Biochemist: The target is a bacterial HxlR-type helix-turn-helix protein: MTNRWGPLVLLAPETGTLRFSQLRRAIGGVSERMLAQTLQELEGDGLINRIAYEVVPPHVEYSLTPLGKEATERVRAVADWIETSLPPIGKVWDSRAKSGKKN

The starting minibinder is: SPSRRKIYRKLRKKLMKKAKGLPKRIRTIMKVAARILASKLAKKLKEIEGEVDEEDLEEFIDLIAEQAEELFDELASAQ

The predicted pose of the binder on its target:
């Protein structure tokens, strides 16, 4: 099964870059191992950038690639549509069921 | 209420059918999108008063798939 943390990682850094610890806190409930695996998979898919700073101690940040940003924005738009439009649609479908379909 | 897993399987199937022939990176994005949108729909269906039968569920999923396909077609074209 695909990793369930991918969606939450993509939605967390929508506007900027985040460090590993910031991502873990934003998501909550994810182990360090699972978050690292998820980030590696998303980086390999071209959805996030891993930015390693040459400093001591080592510092790594994550940000969305242009593709990751566009994908996240489009998914968020559909998710917002579900949030705002689905209850009215459900009421319409209930009315149709009462008038035309019974079981 | 329909489970998140059931909704994900149905939504992924529709999105992957519509994504046939698109680049692999876009198809991967659509799988991740299916998980996000299925989780959202599952939560909203638990909040709706009244019954959502199997026909209504399929209509919700079709509408979501159509919204997602239109948005992702533009993404694939911009590549």
């Amino acid at each position: 099964m695909t990793n369930r943390w991918g969606p939450l990682v993509l939605l967390a850094p929508e506007t900027g870059t985040l460090r590993f610890s910031q991502l873990r806190r934003a998501i909550g409930g994810v182990s360090e191992r699972m978050l690292a695996q998820t980030l590696q998979e998303l980086e390999g898919d071209g959805l996030i950038n891993r930015i390693a700073y040459e400093v001591v101690p080592p510092h790594v940040e994550y940000s969305l690639t242009p593709l990751g940003k566009e994908a996240t924005e489009r998914v968020r738009a559909v998710a917002d549509w579900i949030e705002t439009s689905l209850p009215p649609i459900g009421k319409v479908w209930d009315s149709r069921a009462k008038s035309g379909k019974k079981n | 209420s329909p489970s998140r897993r059931k909704i994900y399987r149905k939504l992924r199937k529709k999105l992957m059918k519509k994504a046939k022939g698109l680049p692999k990176r876009i198809r991967t994005i659509m799988k991740v999108a299916a998980r996000i949108l299925a989780s959202k729909l599952a939560k909203k269906l638990k909040e709706i008063e009244g019954e959502v039968d199997e026909e209504d569920l399929e209509e919700f999923i079709d509408l979501i798939a159509e919204q997602a396909e239109e948005l992702f077609d533009e993404l694939a074209s911009a590549q």

How does it sit?

Structural biologist: Its second and third helices lie against the target's helices, from Leu67 to Trp93. All structures and outcomes here are predictions, not measurements.

Biochemist: Binder Arg25 touches target Leu67, and Arg35 hydrogen-bonds to target Thr2's backbone. Would Arg25His+Arg35Pro make the complex more or less stable?

Structural biologist: About equally stable, as modelled. Histidine keeps Leu67 and proline grazes target Trp5, so neither arginine seems essential.

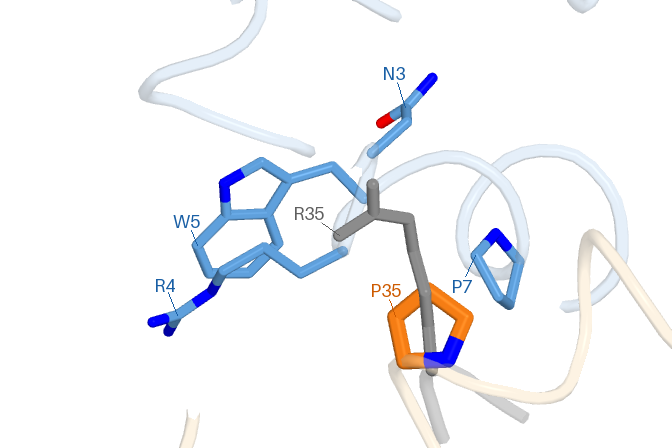
Arg35Pro near target Trp5 and Pro7, old binder overlaid on the new pose; old side chains are gray, new ones orange, target residues blue. In every panel, a dashed line is a polar contact in that particular model; the text counts only contacts that most of the models share.

Biochemist: Binder Leu41 meets target Leu86; Glu59 brushes target Arg96. How does Leu41Phe+Glu59Lys compare with the baseline?

Structural biologist: Predicted binding is comparable. Lysine finds no steady partner, while phenylalanine preserves the hydrophobic contact with Leu86.

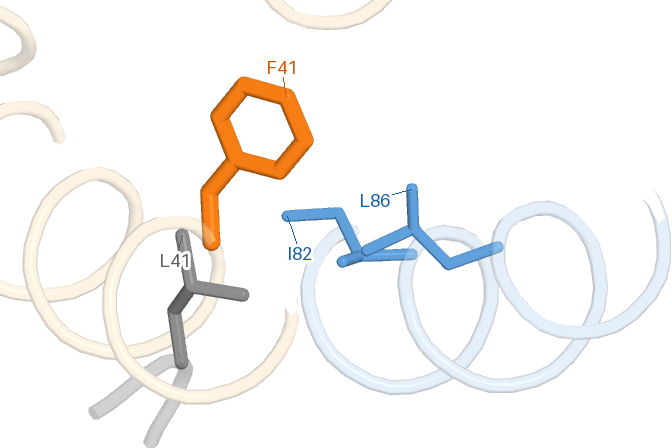
Leu41Phe with target Ile82 and Leu86.

Biochemist: Binder Ile29 contacts target Leu47, Leu67 and Ala71; Leu71 contacts target Arg74 and Val78; Glu55 has no steady partner. Does binding shift with Ile29Phe+Glu55Leu+Leu71Val?

Structural biologist: It shifts downward in the prediction. Phenylalanine trades Leu67 for target Val75, valine keeps both partners, and Leu55 stays unengaged. The ring may fit poorly, but it isn't tested alone.

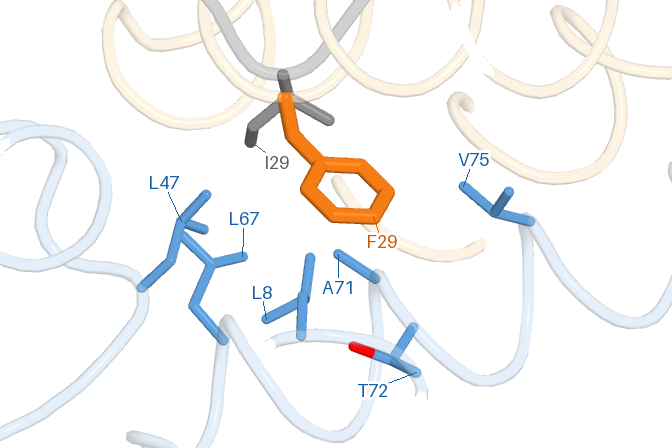
Ile29Phe among target Leu47, Leu67, Ala71 and Val75.

Biochemist: Binder Arg35 bonds to target Thr2, Leu63 grazes target Trp81, and Glu74 pairs with target Arg74. Suppose Arg35Pro+Leu63Met+Glu74Pro goes in?

Structural biologist: Binding is expected to improve, making this the baseline. The pose shifts and that salt bridge goes, but Pro35 rests on target Trp5 and Met63 on Trp81. Covering those rings may help, though Arg35Pro brought no gain alongside Arg25His.

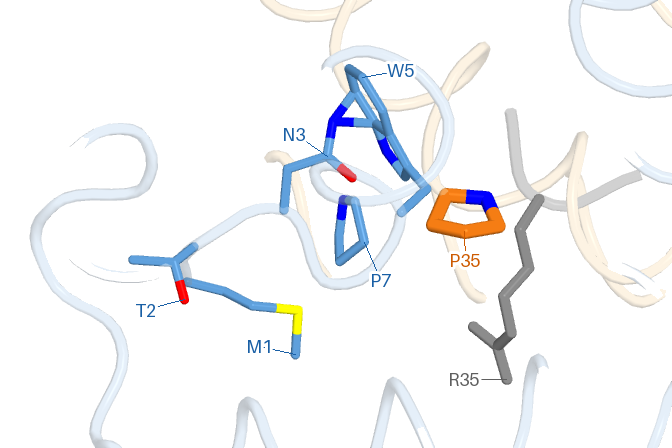
Arg35Pro beside target Thr2, Trp5 and Pro7.

Biochemist: Binder Ala33 grazes target Val75; Leu71 now touches target Ala77 and Val78, with a backbone hydrogen bond to target Arg74. Is Ala33Asp+Leu71Arg worse?

Structural biologist: Yes, predicted to be far worse. The binder moves, Arg71 loses that bond and lies on target Trp81, and Asp33 meets target Ala71 and Val75. Burying charge there is probably costly.

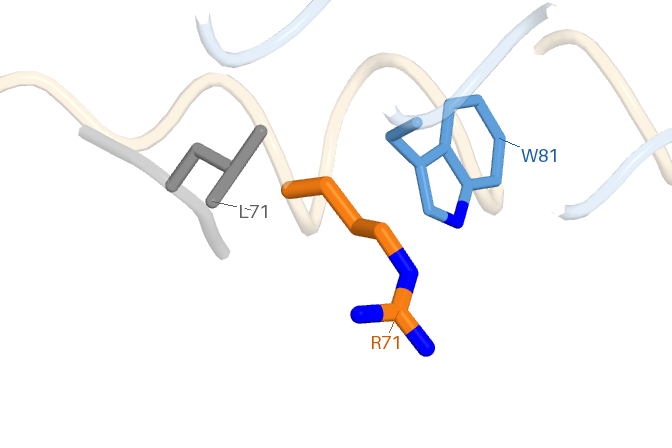
Leu71Arg with target Trp81, old binder overlaid on the new pose.

Biochemist: Binder Phe72 leans on target Arg74, with Ala33 and Leu71 placed as before. Up, down or flat for Ala33Leu+Leu71Met+Phe72Lys?

Structural biologist: Sharply down, computationally, with no reliable placement. Leucine may crowd position 33, or lysine may be repelled by Arg74.

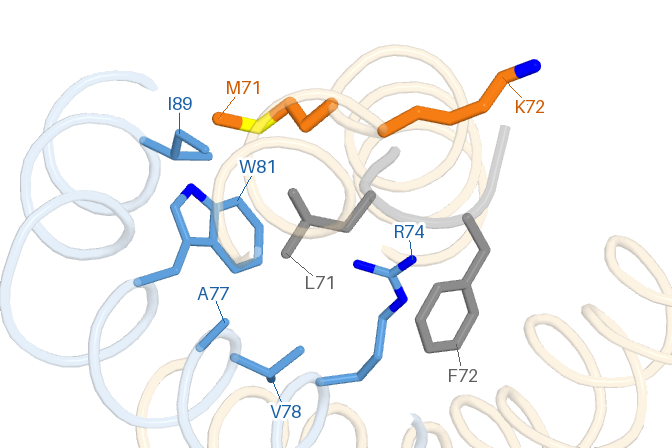
Leu71Met+Phe72Lys near target Arg74, Val78 and Trp81.

Biochemist: Binder Arg4 brushes target Met1, Ala33 target Val75, and Phe72 rests on target Arg74. How stable is the complex with Arg4Gln+Ala33Lys+Phe72Met?

Structural biologist: Predicted stability is much lower, and the pose is uncertain. Every Ala33 replacement so far accompanies a large loss, suggesting little room, although other substitutions confound each case.

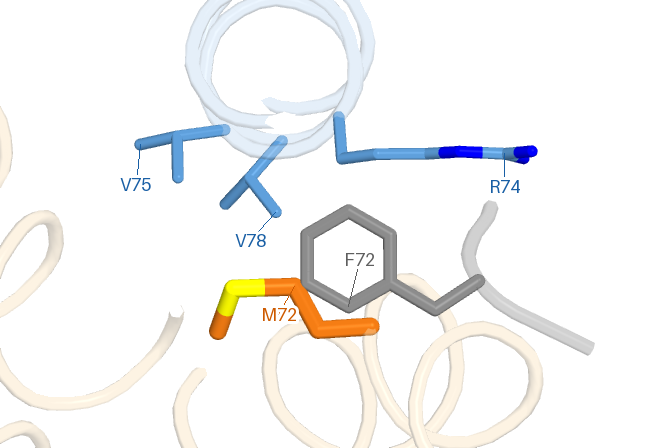
Phe72Met with target Arg74, Val75 and Val78.

Biochemist: Binder Ile36 touches target Trp5 and Val75; Leu71 touches target Arg74, Ala77 and Val78. How does Ile36Gln+Leu71Gln compare?

Structural biologist: It binds better in the model and becomes the baseline. Gln36 reaches target Val9, while Gln71 retains Val78 and the backbone bond. Binder Lys24 and Arg25 now engage target Asp45, so the benefit may be indirect.

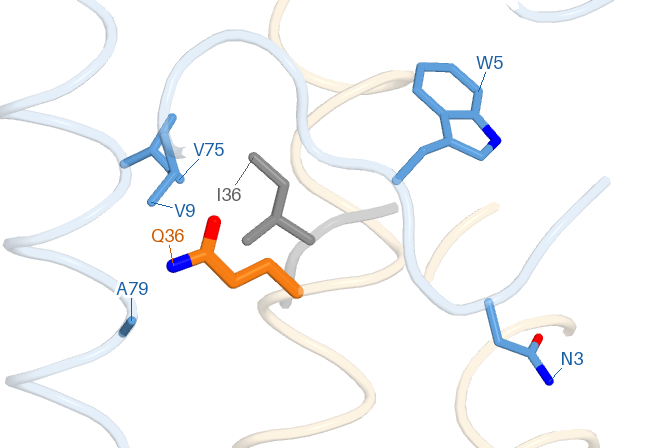
Ile36Gln near target Trp5, Val9 and Val75.

Biochemist: Binder Ile48 and loop residue Gly50 lack steady contacts; Asp56 skims target Ile89. Any shift with Ile48Leu+Gly50Leu+Asp56Glu?

Structural biologist: No real shift in predicted binding. Both leucines reach target Leu86, and Glu56 meets target Trp93 and Lys102. But the binder moves and loses those Asp45 contacts, perhaps cancelling the gains.

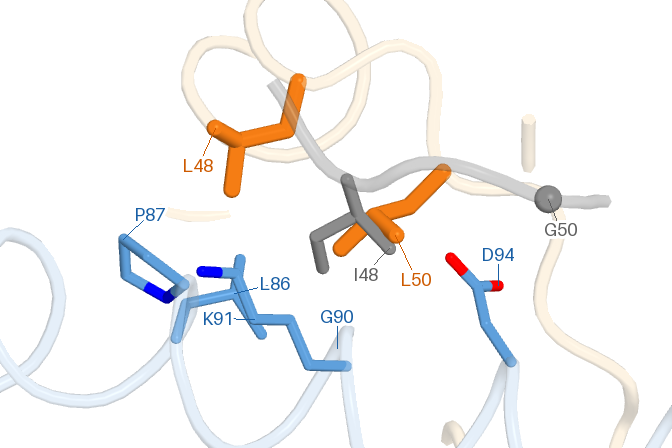
Ile48Leu+Gly50Leu beside target Leu86, Pro87 and Gly90.

Biochemist: Binder Ile64 sits against target Ile82, and terminal Gln79 is free. What would Ile64Glu+Gln79Leu do?

Structural biologist: Binding would probably weaken greatly; the prediction finds no dependable pose. A carboxylate against hydrophobic Ile82 is the likelier cause.

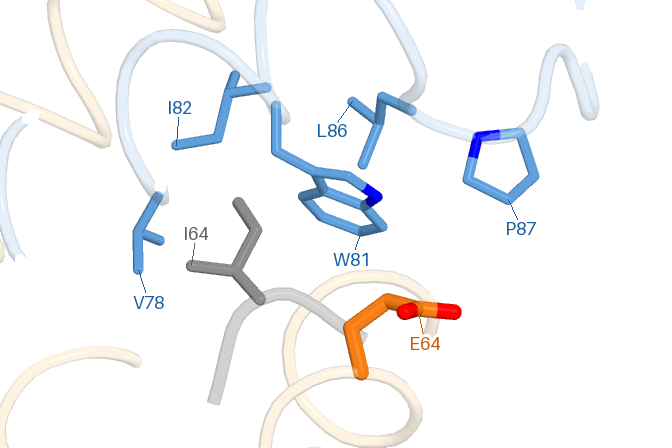
Ile64Glu near target Trp81 and Ile82, overlaid on the earlier pose.

Biochemist: Binder Arg4 grazes the target's own Arg4, Leu41 skims target Ile82 and Leu86, and Gln67 touches target Val78 and Trp81. Is Arg4Met+Leu41Glu+Gln67Lys worse?

Structural biologist: Yes, far worse as computed, with no trustworthy arrangement. Two new charges would face a hydrophobic surface, plausibly without compensation for shedding water.

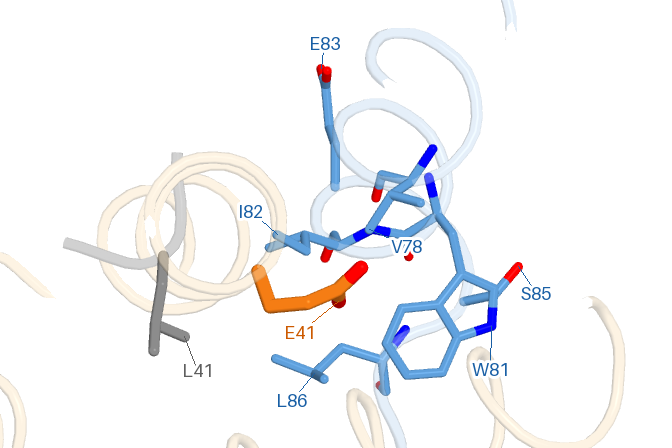
Leu41Glu near target Ile82 and Leu86, overlaid on the earlier pose.

Biochemist: Binder Gly50 has no steady partner, and Ile64 contacts target Ile82. Up, down or flat for Gly50Leu+Ile64Gln?

Structural biologist: Steeply down in the model, which cannot settle on a pose. Leu50 was tolerated earlier, so I suspect position 64 dislikes even neutral polar groups.

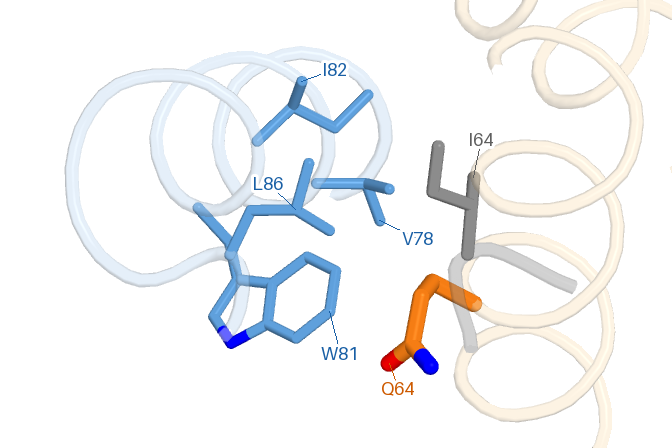
Ile64Gln near target Val78 and Ile82, overlaid on the earlier pose.

Biochemist: Binder Leu37 covers target Val78, Ala79 and Ile82; Phe60 covers target Leu86 and Ile89. More or less stable with Leu37Ile+Phe60Gln?

Structural biologist: Much less stable, by prediction, and not reliably docked. Losing the aromatic ring probably hurts, though isoleucine's different branching could contribute.

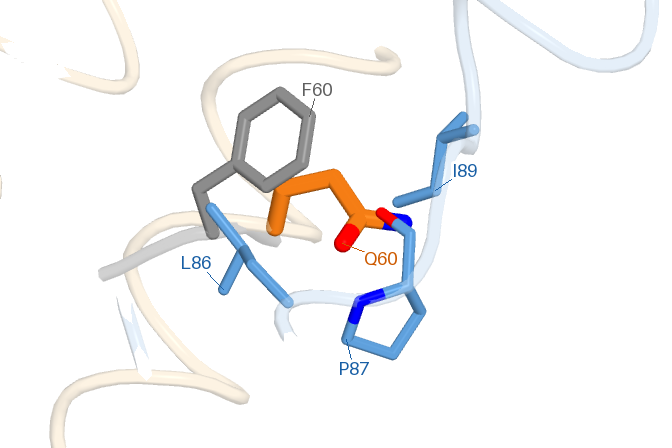
Phe60Gln near target Leu86 and Ile89, overlaid on the earlier pose.

Biochemist: Binder Leu41 lightly touches target Ile82 and Leu86, while Gln71 meets target Arg74 and Val78. How does Leu41Lys+Gln71Lys compare?

Structural biologist: Predicted binding is far worse, with no convincing pose. Both charges at 41 now accompany large losses, whereas phenylalanine was tolerated. Lys71 might also repel Arg74.

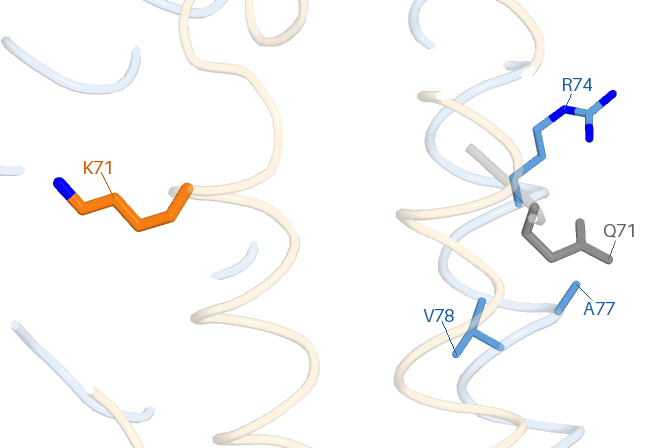
Gln71Lys near target Arg74 and Val78, overlaid on the earlier pose.

Biochemist: Neither Gly50 nor Val52 in the binder's loop holds the target steadily. Does Gly50Leu+Val52Pro shift binding?

Structural biologist: Upward, as modelled, and this becomes the baseline. Leu50 covers target Leu86, Gly90 and Trp93, and Pro52 also meets Trp93. Proline may stiffen the loop and position the leucine, which brought no gain in its earlier combinations.

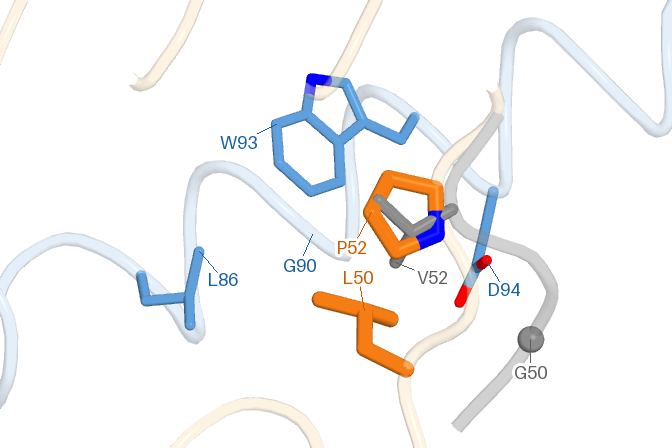
Gly50Leu+Val52Pro near target Leu86, Gly90 and Trp93, old binder overlaid on the new pose.

Biochemist: Binder Ile29 touches target Leu47; Leu75 touches target Glu70, Ala71 and Arg74. Suppose we have Ile29Leu+Leu75Met?

Structural biologist: Binding is expected to weaken. Leu29 switches to Ala71, Met75 has no steady contact, and binder Arg25 releases target Asp45. Shape seems to matter here beyond hydrophobicity.

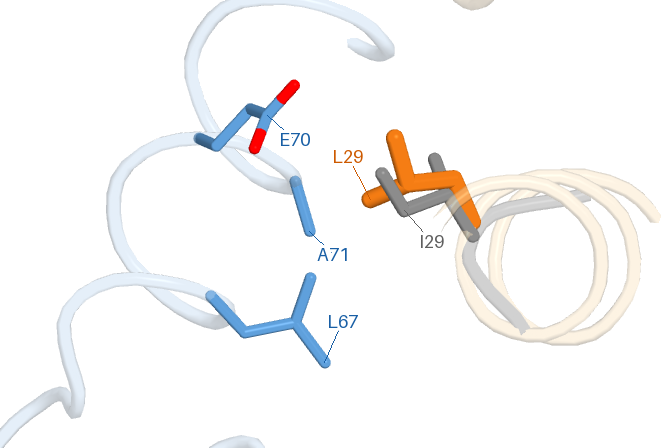
Ile29Leu near target Leu67, Glu70 and Ala71, old binder overlaid on the new pose.

Biochemist: Binder Glu47 lies near the like-charged target Glu83, and Leu50 covers target Leu86, Gly90 and Trp93. Is Glu47Asp+Leu50Gln worse?

Structural biologist: Yes, predicted to be far worse. The pose changes, Asp47 has no steady partner, and Gln50 moves to target Ala97. Losing hydrophobic cover probably outweighs any relief from repulsion.

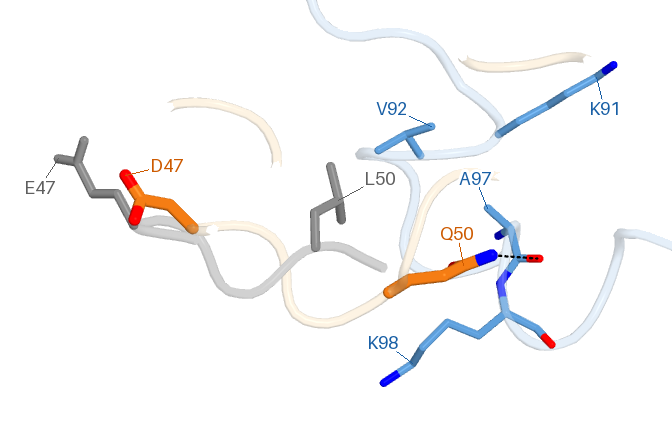
Leu50Gln+Glu47Asp near target Val92 and Ala97, old binder overlaid on the new pose.

Biochemist: Which candidate is best overall?

Structural biologist: The one carrying Arg35Pro+Ile36Gln+Gly50Leu+Val52Pro+Leu63Met+Leu71Gln+Glu74Pro, with a confident interface and far better predicted binding than the start: SPSRRKIYRKLRKKLMKKAKGLPKRIRTIMKVAAPQLASKLAKKLKEIELEPDEEDLEEFIDMIAEQAEEQFDPLASAQ

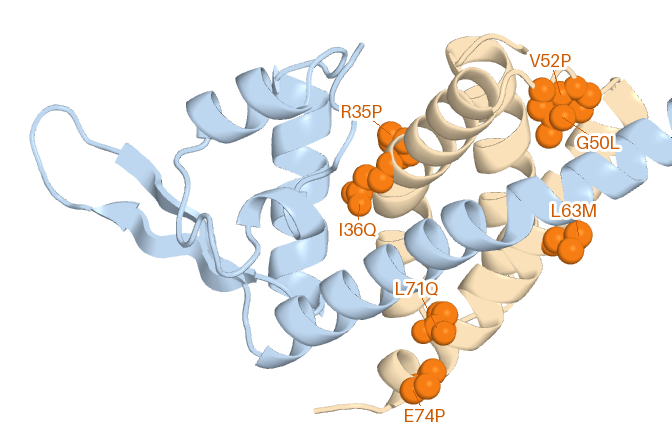
The final complex, target pale blue and binder pale orange, with side chains changed from the start as orange spheres.

Biochemist: What does this target want?

Structural biologist: The predictions favor hydrophobic cover along target Val78, Trp81, Ile82, Leu86 and Trp93, supplied by binder Leu37, Leu41, Phe60, Met63 and Ile64 and extended by Leu50 and Pro52. They favor small Ala33 and aromatic Phe72 by target Val75, retaining Ile29 and Leu75, and neutral glutamines at 36 and 71. Around this, binder Lys24 pairs with target Asp45, Lys40 and Lys44 with target Glu83, and Asp56 and Glu59 with target Arg96.

Substitutions come in groups, so individual roles remain inferences. Still, the predictions argue against enlarging binder position 33, placing charge at 41 or positive charge at 71, and putting polar side chains at 50, 60 or 64.